# Fitting a nanobody to the strands and helices of a BLUF domain protein

A site built from both strands and helices poses a mixed chemical problem. Exposed strand backbone needs hydrogen-bond partners, nonpolar side chains need cover from water, and nearby charges are costly to bury unpaired. The target here, a bacterial BLUF domain-containing protein, presented such a surface to a 120-residue nanobody.

Target sequence: MIKTICYISDSVEHKSIEKLKKLYQKAQKNNHKLNITGVLIYKNKNFLQVLEGDISSVNTTFEKIKFDKRHRNIFEVINTTTDVRIFQDYNFGFTIIDNQESIKNLYEYLEWLKVAENQLANEVITMVENFLDKL

Starting nanobody: QVQLVESGGGVVQPGRSLRLSCAASGFTDDEFVLGWYRQAPGKQRELVASILSNRTGTNYADSVKGRFTISRDNSKNTMYLQMNSLKPEDTAVYYCATTPIQDPPFFTYWGQGTQVTVSS

All structures and effects on binding were computed by building and assessing models of the complex, and none was measured. Numbering runs sequentially along each chain and follows no antibody convention.

In the starting model, the nanobody's framework and its second binding loop, CDR2, lay along the target strand from F75 to T81. CDR1 met target F75, V77 and M127, while CDR3 reached from target I8 and N46 to the helix bearing N130 and K134. Each mutant was compared with the reference, the best design up to that point.

## CDR3 and the flank of CDR2

The first mutant combined A97S and P105G in CDR3 and ranked far worse than the starting design. Binder A97 had only grazed target F75, and P105 had grazed target N46, yet the mutant could not be placed reliably on the target. Such light contacts did not explain the result, and neither substitution could be blamed alone. Both were dropped.

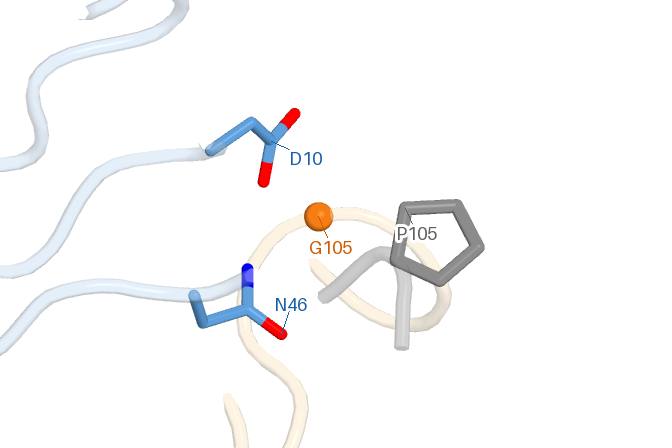
P105G is shown on the earlier design's pose, with the old side chain in gray, the new residue in orange and target D10 and N46 in blue. The close-ups each come from a single predicted structure, whose polar contacts are dashed; the text follows the consensus of the predictions, so the two can differ.

With F106R, also in CDR3, predicted affinity rose. The phenylalanine had rested against target I8 and N46, whereas the arginine only brushed target D10. Elsewhere, binder Q44 and N59 gained hydrogen bonds to target K66 and E123, respectively, and binder Q102 met target K134, although binder L52 left target E123. A positive charge near the acidic D10 may have helped, as may these distant adjustments. This mutant became the reference.

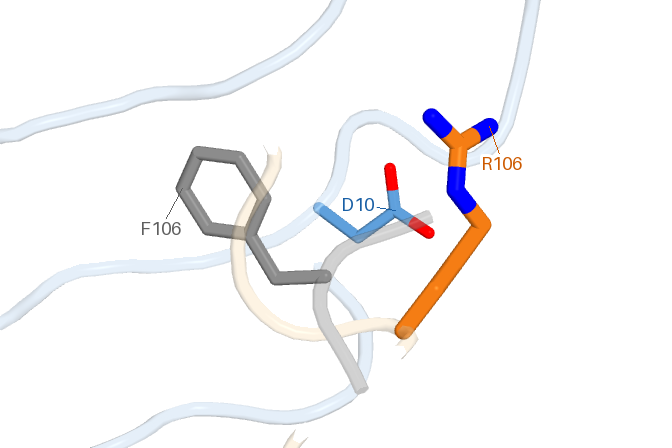
F106R is shown beside target D10, with the old binder laid onto the new pose.

The CDR3 substitution I101V ranked lower and was set aside. Isoleucine had packed against target N130 and F131, but valine, one carbon smaller, held no steady contact. The position apparently needed the extra reach.

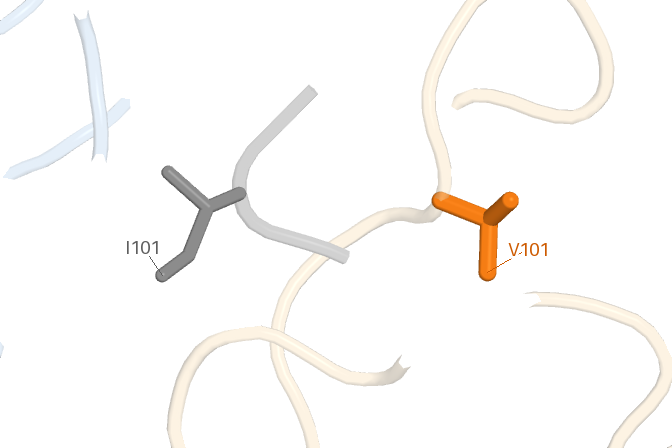
I101V is shown with the old binder laid onto the new pose and no target residue near enough to draw.

In CDR2, T58Y was predicted to impair binding severely and was discarded. Threonine had sat at the fringe of target Q119 and E123, and with tyrosine no dependable pose emerged. The ring may have been too bulky, though the contacts did not establish a cause.

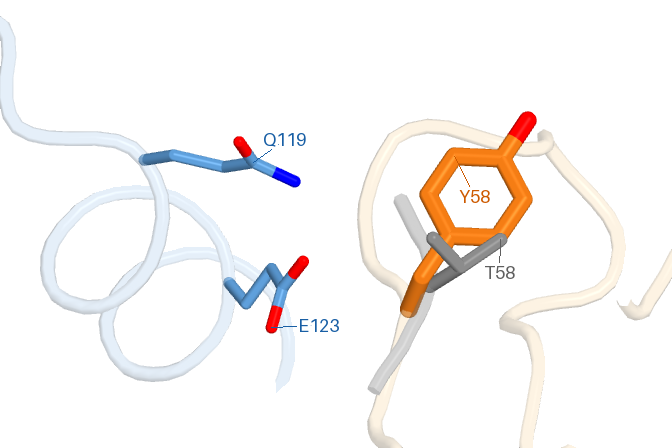
T58Y is shown on the earlier design's pose near target Q119 and E123.

Back in CDR3, I101G ranked far below the reference. Like valine, glycine lost the packing against target N130 and F131. Its larger penalty suggested that removing the whole side chain also loosened the loop, and isoleucine was retained.

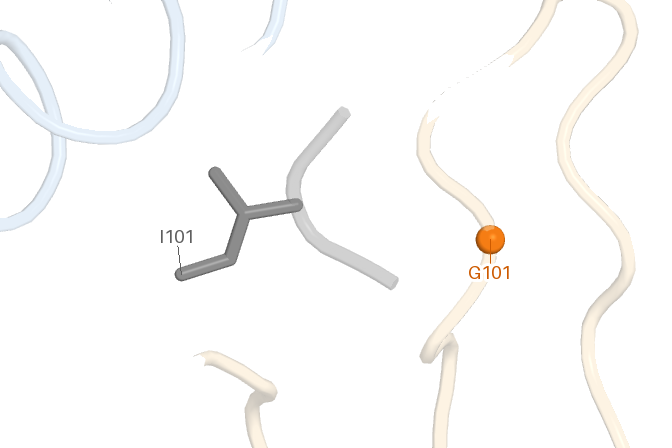
I101G is shown with the old binder laid onto the new pose and no target residue within drawing range.

Three residues along, P104G ranked better and was carried forward. Proline had skimmed target N46, and glycine made only glancing contact with target D10 and N46. However, the backbone of binder D103 gained a hydrogen bond to N46, and binder L52 moved off target T126 onto I78 and E123. Releasing the constraint of the proline ring probably let the neighboring backbone turn toward its partner.

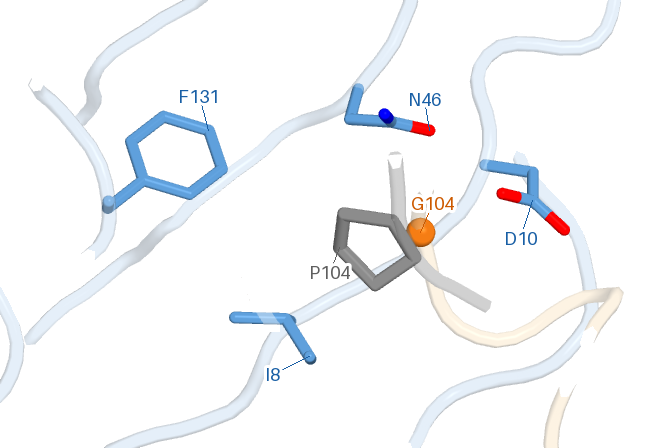
P104G is shown among target I8, D10, N46 and F131.

Predicted affinity fell when I101R was made in this reference, so the substitution was not kept. Isoleucine had lain against target M127, N130 and F131. Arginine instead lay against target K134, bringing positive charges together. Binder F32 gained packing on target I8, M127 and N130, but binder L52 lost packing and Q102 lost a hydrogen bond. Repulsion and the loss of a nonpolar fit were both plausible costs.

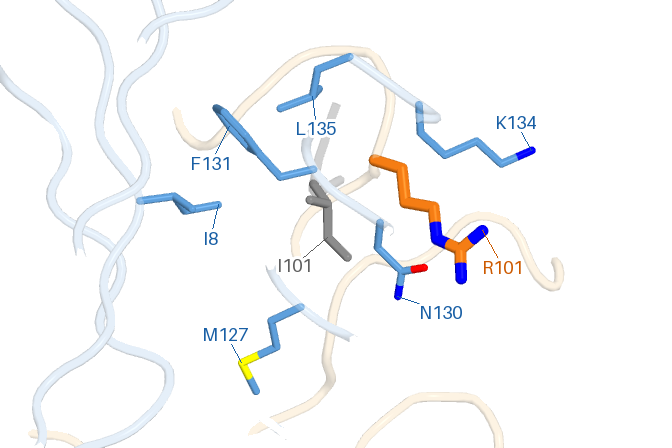
I101R is shown with target I8, M127, N130, F131, K134 and L135.

The reversion R106F ranked far worse, and arginine stayed. By now binder R106 packed against target D10 and hydrogen-bonded to it through its backbone, while the phenylalanine mutant had no convincing placement. Because this mutant differed from the starting design only by P104G, the benefit of that glycine appeared to depend on arginine at 106.

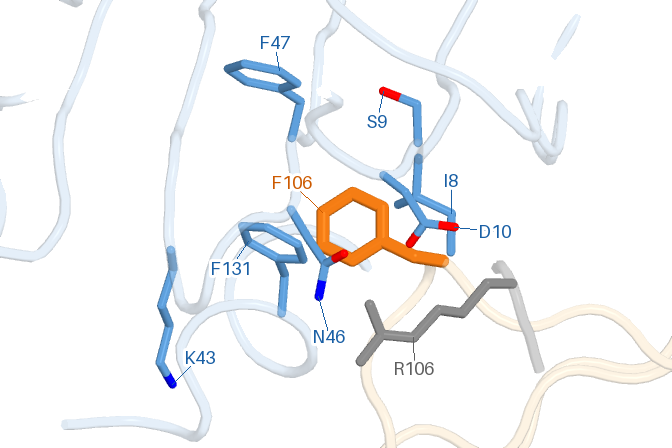
R106F is shown on the earlier design's pose amid target residues including I8, D10 and N46.

## The loops facing the helix from E123 to K134

The next mutant paired R55S in CDR2 with T99L in CDR3, and it ranked higher. Binder R55 had lacked a steady partner, whereas serine hydrogen-bonded to target E123. Leucine kept the threonine's contact with target F75 and extended to I8. Binder E31 and N54 also engaged target N130, while binder L52 shifted back to T126 and N59 lost its bond to the backbone of target N79. A hydroxyl suits a carboxylate and leucine suits a nonpolar patch, so either substitution could have contributed. Both entered the reference.

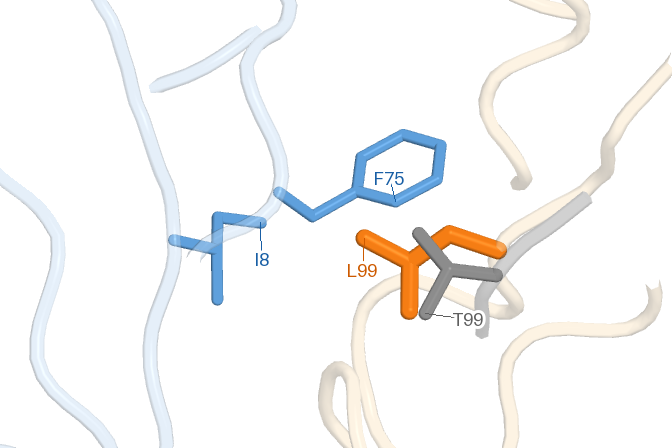
T99L is shown against target I8 and F75.

G57F, in CDR2, caused a large fall in predicted affinity and was rejected. The glycine backbone had hydrogen-bonded to target E123, and phenylalanine replaced that bond with packing against target Q119 and E123. An aromatic ring was probably a poor substitute for a polar partner beside this carboxylate.

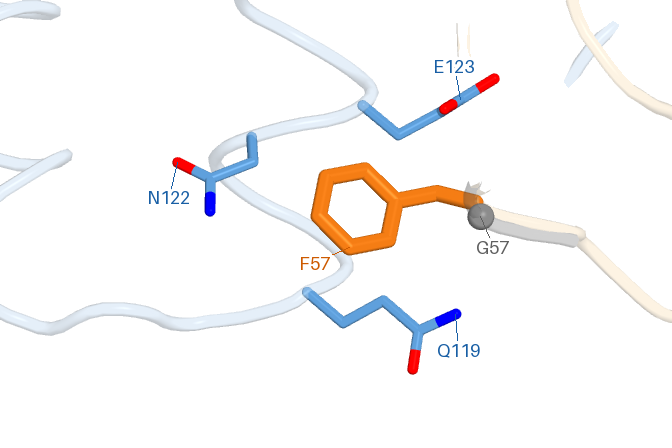
G57F is shown with target Q119, N122 and E123.

Made again in the updated reference, R106F ranked far lower and was again dropped. Phenylalanine reached target I8 but gave up the contacts with D10. The whole pose shifted, separating binder E31 and N54 from target N130 and binder S55 from target E123. This CDR3 position thus seemed to influence how the other loops were seated.

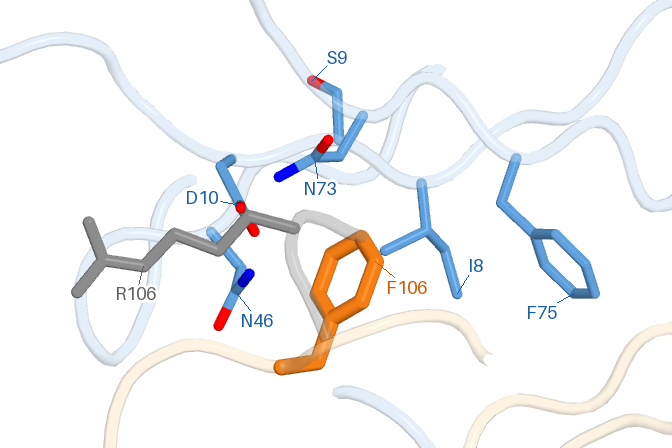
R106F is shown with target I8, S9, D10, N46, N73 and F75, with the old binder laid onto the new pose.

Q102Y, in CDR3, was predicted to impair binding. Glutamine had leaned on target K134, while tyrosine contacted L135 just beyond the helix. The flexible polar side chain may have suited the lysine's surroundings better, so it remained.

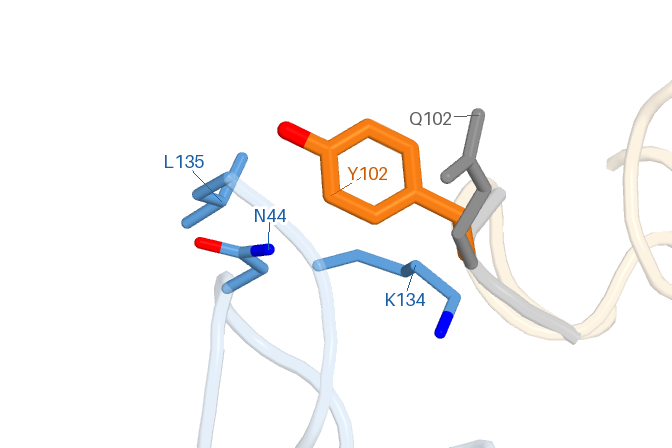
Q102Y is shown near target N44, K134 and L135.

The CDR2 mutant N54T ranked worse and was left behind. Asparagine had hydrogen-bonded to target N130, but threonine found no lasting contact. Although both are polar, the shorter, branched threonine presumably could not span the same gap.

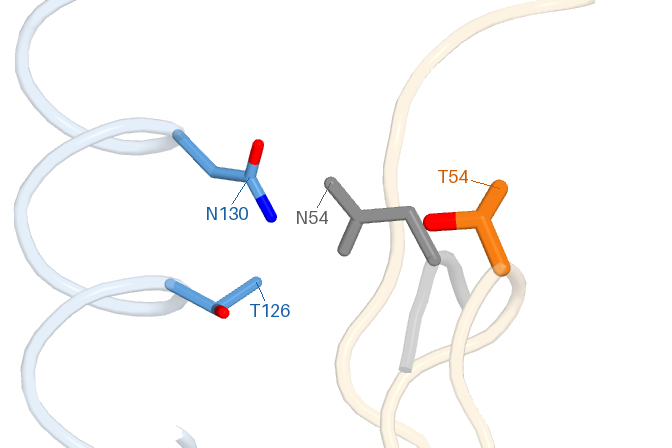
N54T is shown with target T126 and N130.

With I101P in CDR3, predicted affinity fell steeply. Isoleucine had covered target M127, N130 and F131, and the proline mutant yielded no reliable pose. Proline has little reach and restricts the backbone, either of which might have disturbed the loop. The reference was unchanged.

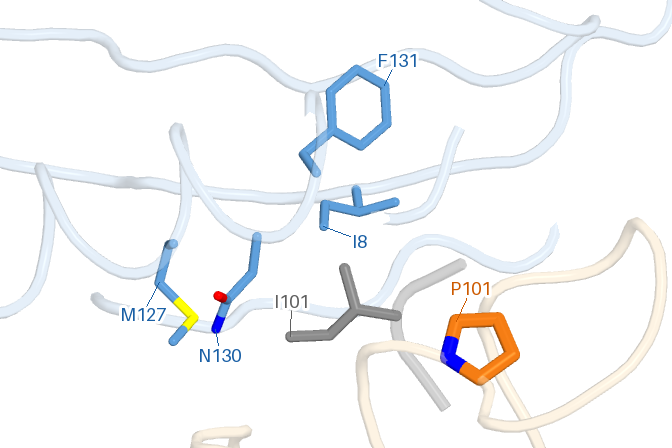
I101P is shown with target I8, M127, N130 and F131.

## The strand surface around F75 and V77

S50I, at the base of CDR2, ranked far worse and was not adopted. Serine had hydrogen-bonded to the backbone of target V77, whereas isoleucine could only press against that residue. Binder N54, S55 and G57 lost their hydrogen bonds to the target helix, although binder N59 gained one to E123. The larger side chain likely left a backbone group unpaired and displaced the loop.

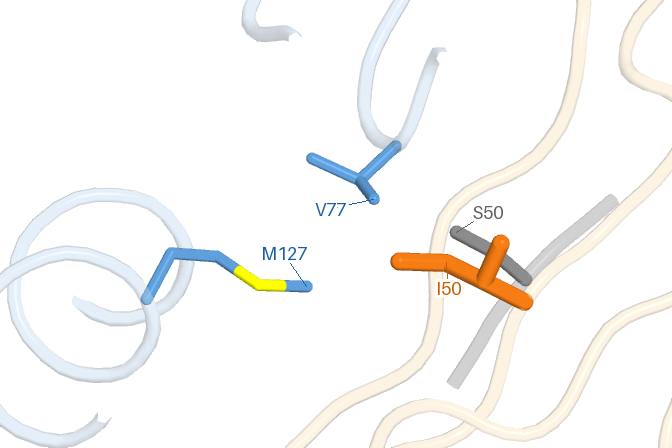
S50I is shown beside target V77 and M127.

In CDR1, V33Y was predicted to improve binding, and this mutant became the reference. Tyrosine preserved the valine's contacts with target F75, V77 and M127, reached I8 and hydrogen-bonded to N130. Binder L52 gained contact with target V77, while binder E31, A97 and L99 each gave up some packing. Tyrosine appeared to suit this boundary because its ring could cover nonpolar residues while its hydroxyl met a polar one.

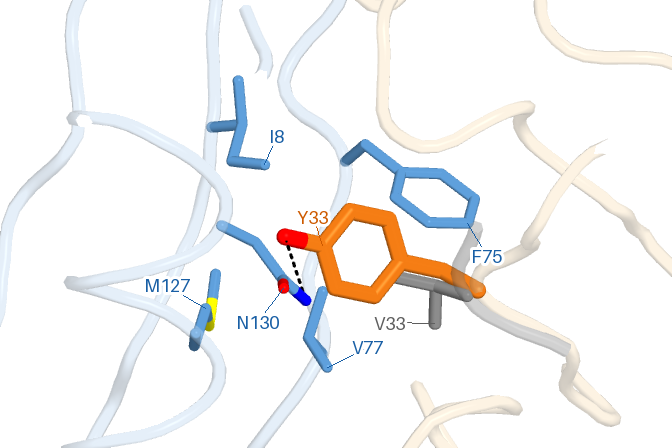
V33Y is shown among target I8, F75, V77, M127 and N130.

The CDR3 substitution T108F ranked far lower and was not retained. Both threonine and phenylalanine packed against target F75. Binder P105 gained contact with target N46, but Y33 lost target I8, L52 lost target V77, and N54 lost its bond to target N130. The added ring may have crowded an already covered patch.

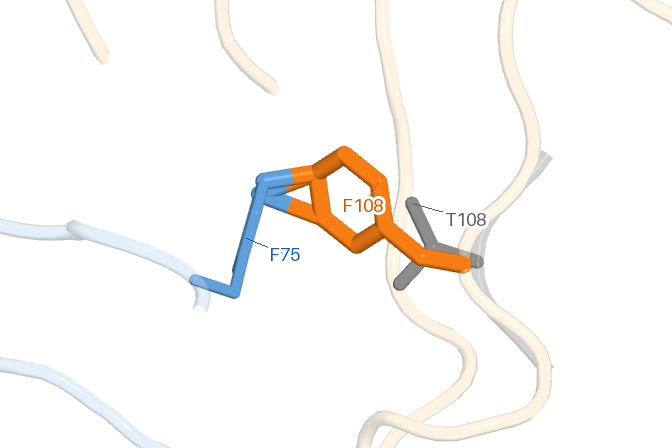
T108F is shown next to target F75.

## The interface as a whole

The best design overall carried V33Y, R55S, T99L, P104G and F106R. It ranked far better than the starting nanobody, and its interface was predicted with confidence.

Final nanobody: QVQLVESGGGVVQPGRSLRLSCAASGFTDDEFYLGWYRQAPGKQRELVASILSNSTGTNYADSVKGRFTISRDNSKNTMYLQMNSLKPEDTAVYYCATLPIQDGPRFTYWGQGTQVTVSS

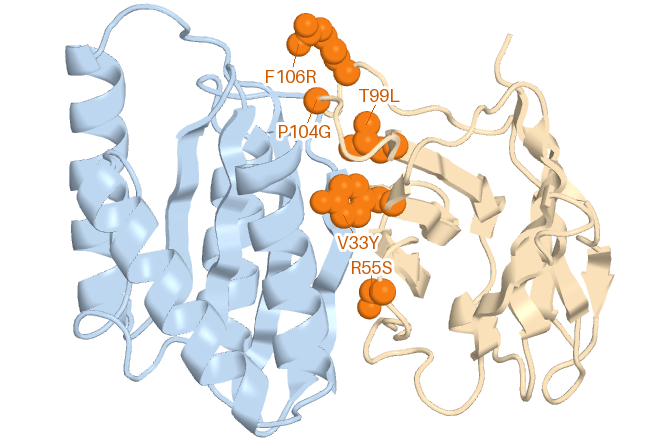
The final complex is shown with the target in pale blue, the binder in pale orange and the side chains that differ from the start as orange spheres.

The predictions favored a nonpolar center bordered by well-placed hydrogen bonds. Binder Y33, Y37, L99, P105, T108 and W110 surrounded target F75, while L47 and L52 covered target V77. Binder Y37, S50, D62 and K65 bonded to the backbone of the same strand, and D62 formed a salt bridge with target K3, although the framework positions were never varied.

Along the helix, the models preferred tyrosine at binder position 33 and asparagine at 54 for target N130, along with glycine at 57 for target E123. Serine at 55 also bonded to E123, but was favored only as tested together with leucine at 99. In CDR3, they preferred isoleucine at 101, glutamine at 102, and glycine at 104 in the company of arginine at 106, near target D10.

The predictions disfavored bulky replacements at binder positions 50, 57, 58 and 108, a shorter or positively charged side chain at 101, and phenylalanine at 106. Above all, they favored keeping the hydrogen bonds to the target's strand backbone, D10 and E123 over exchanging them for nonpolar contact.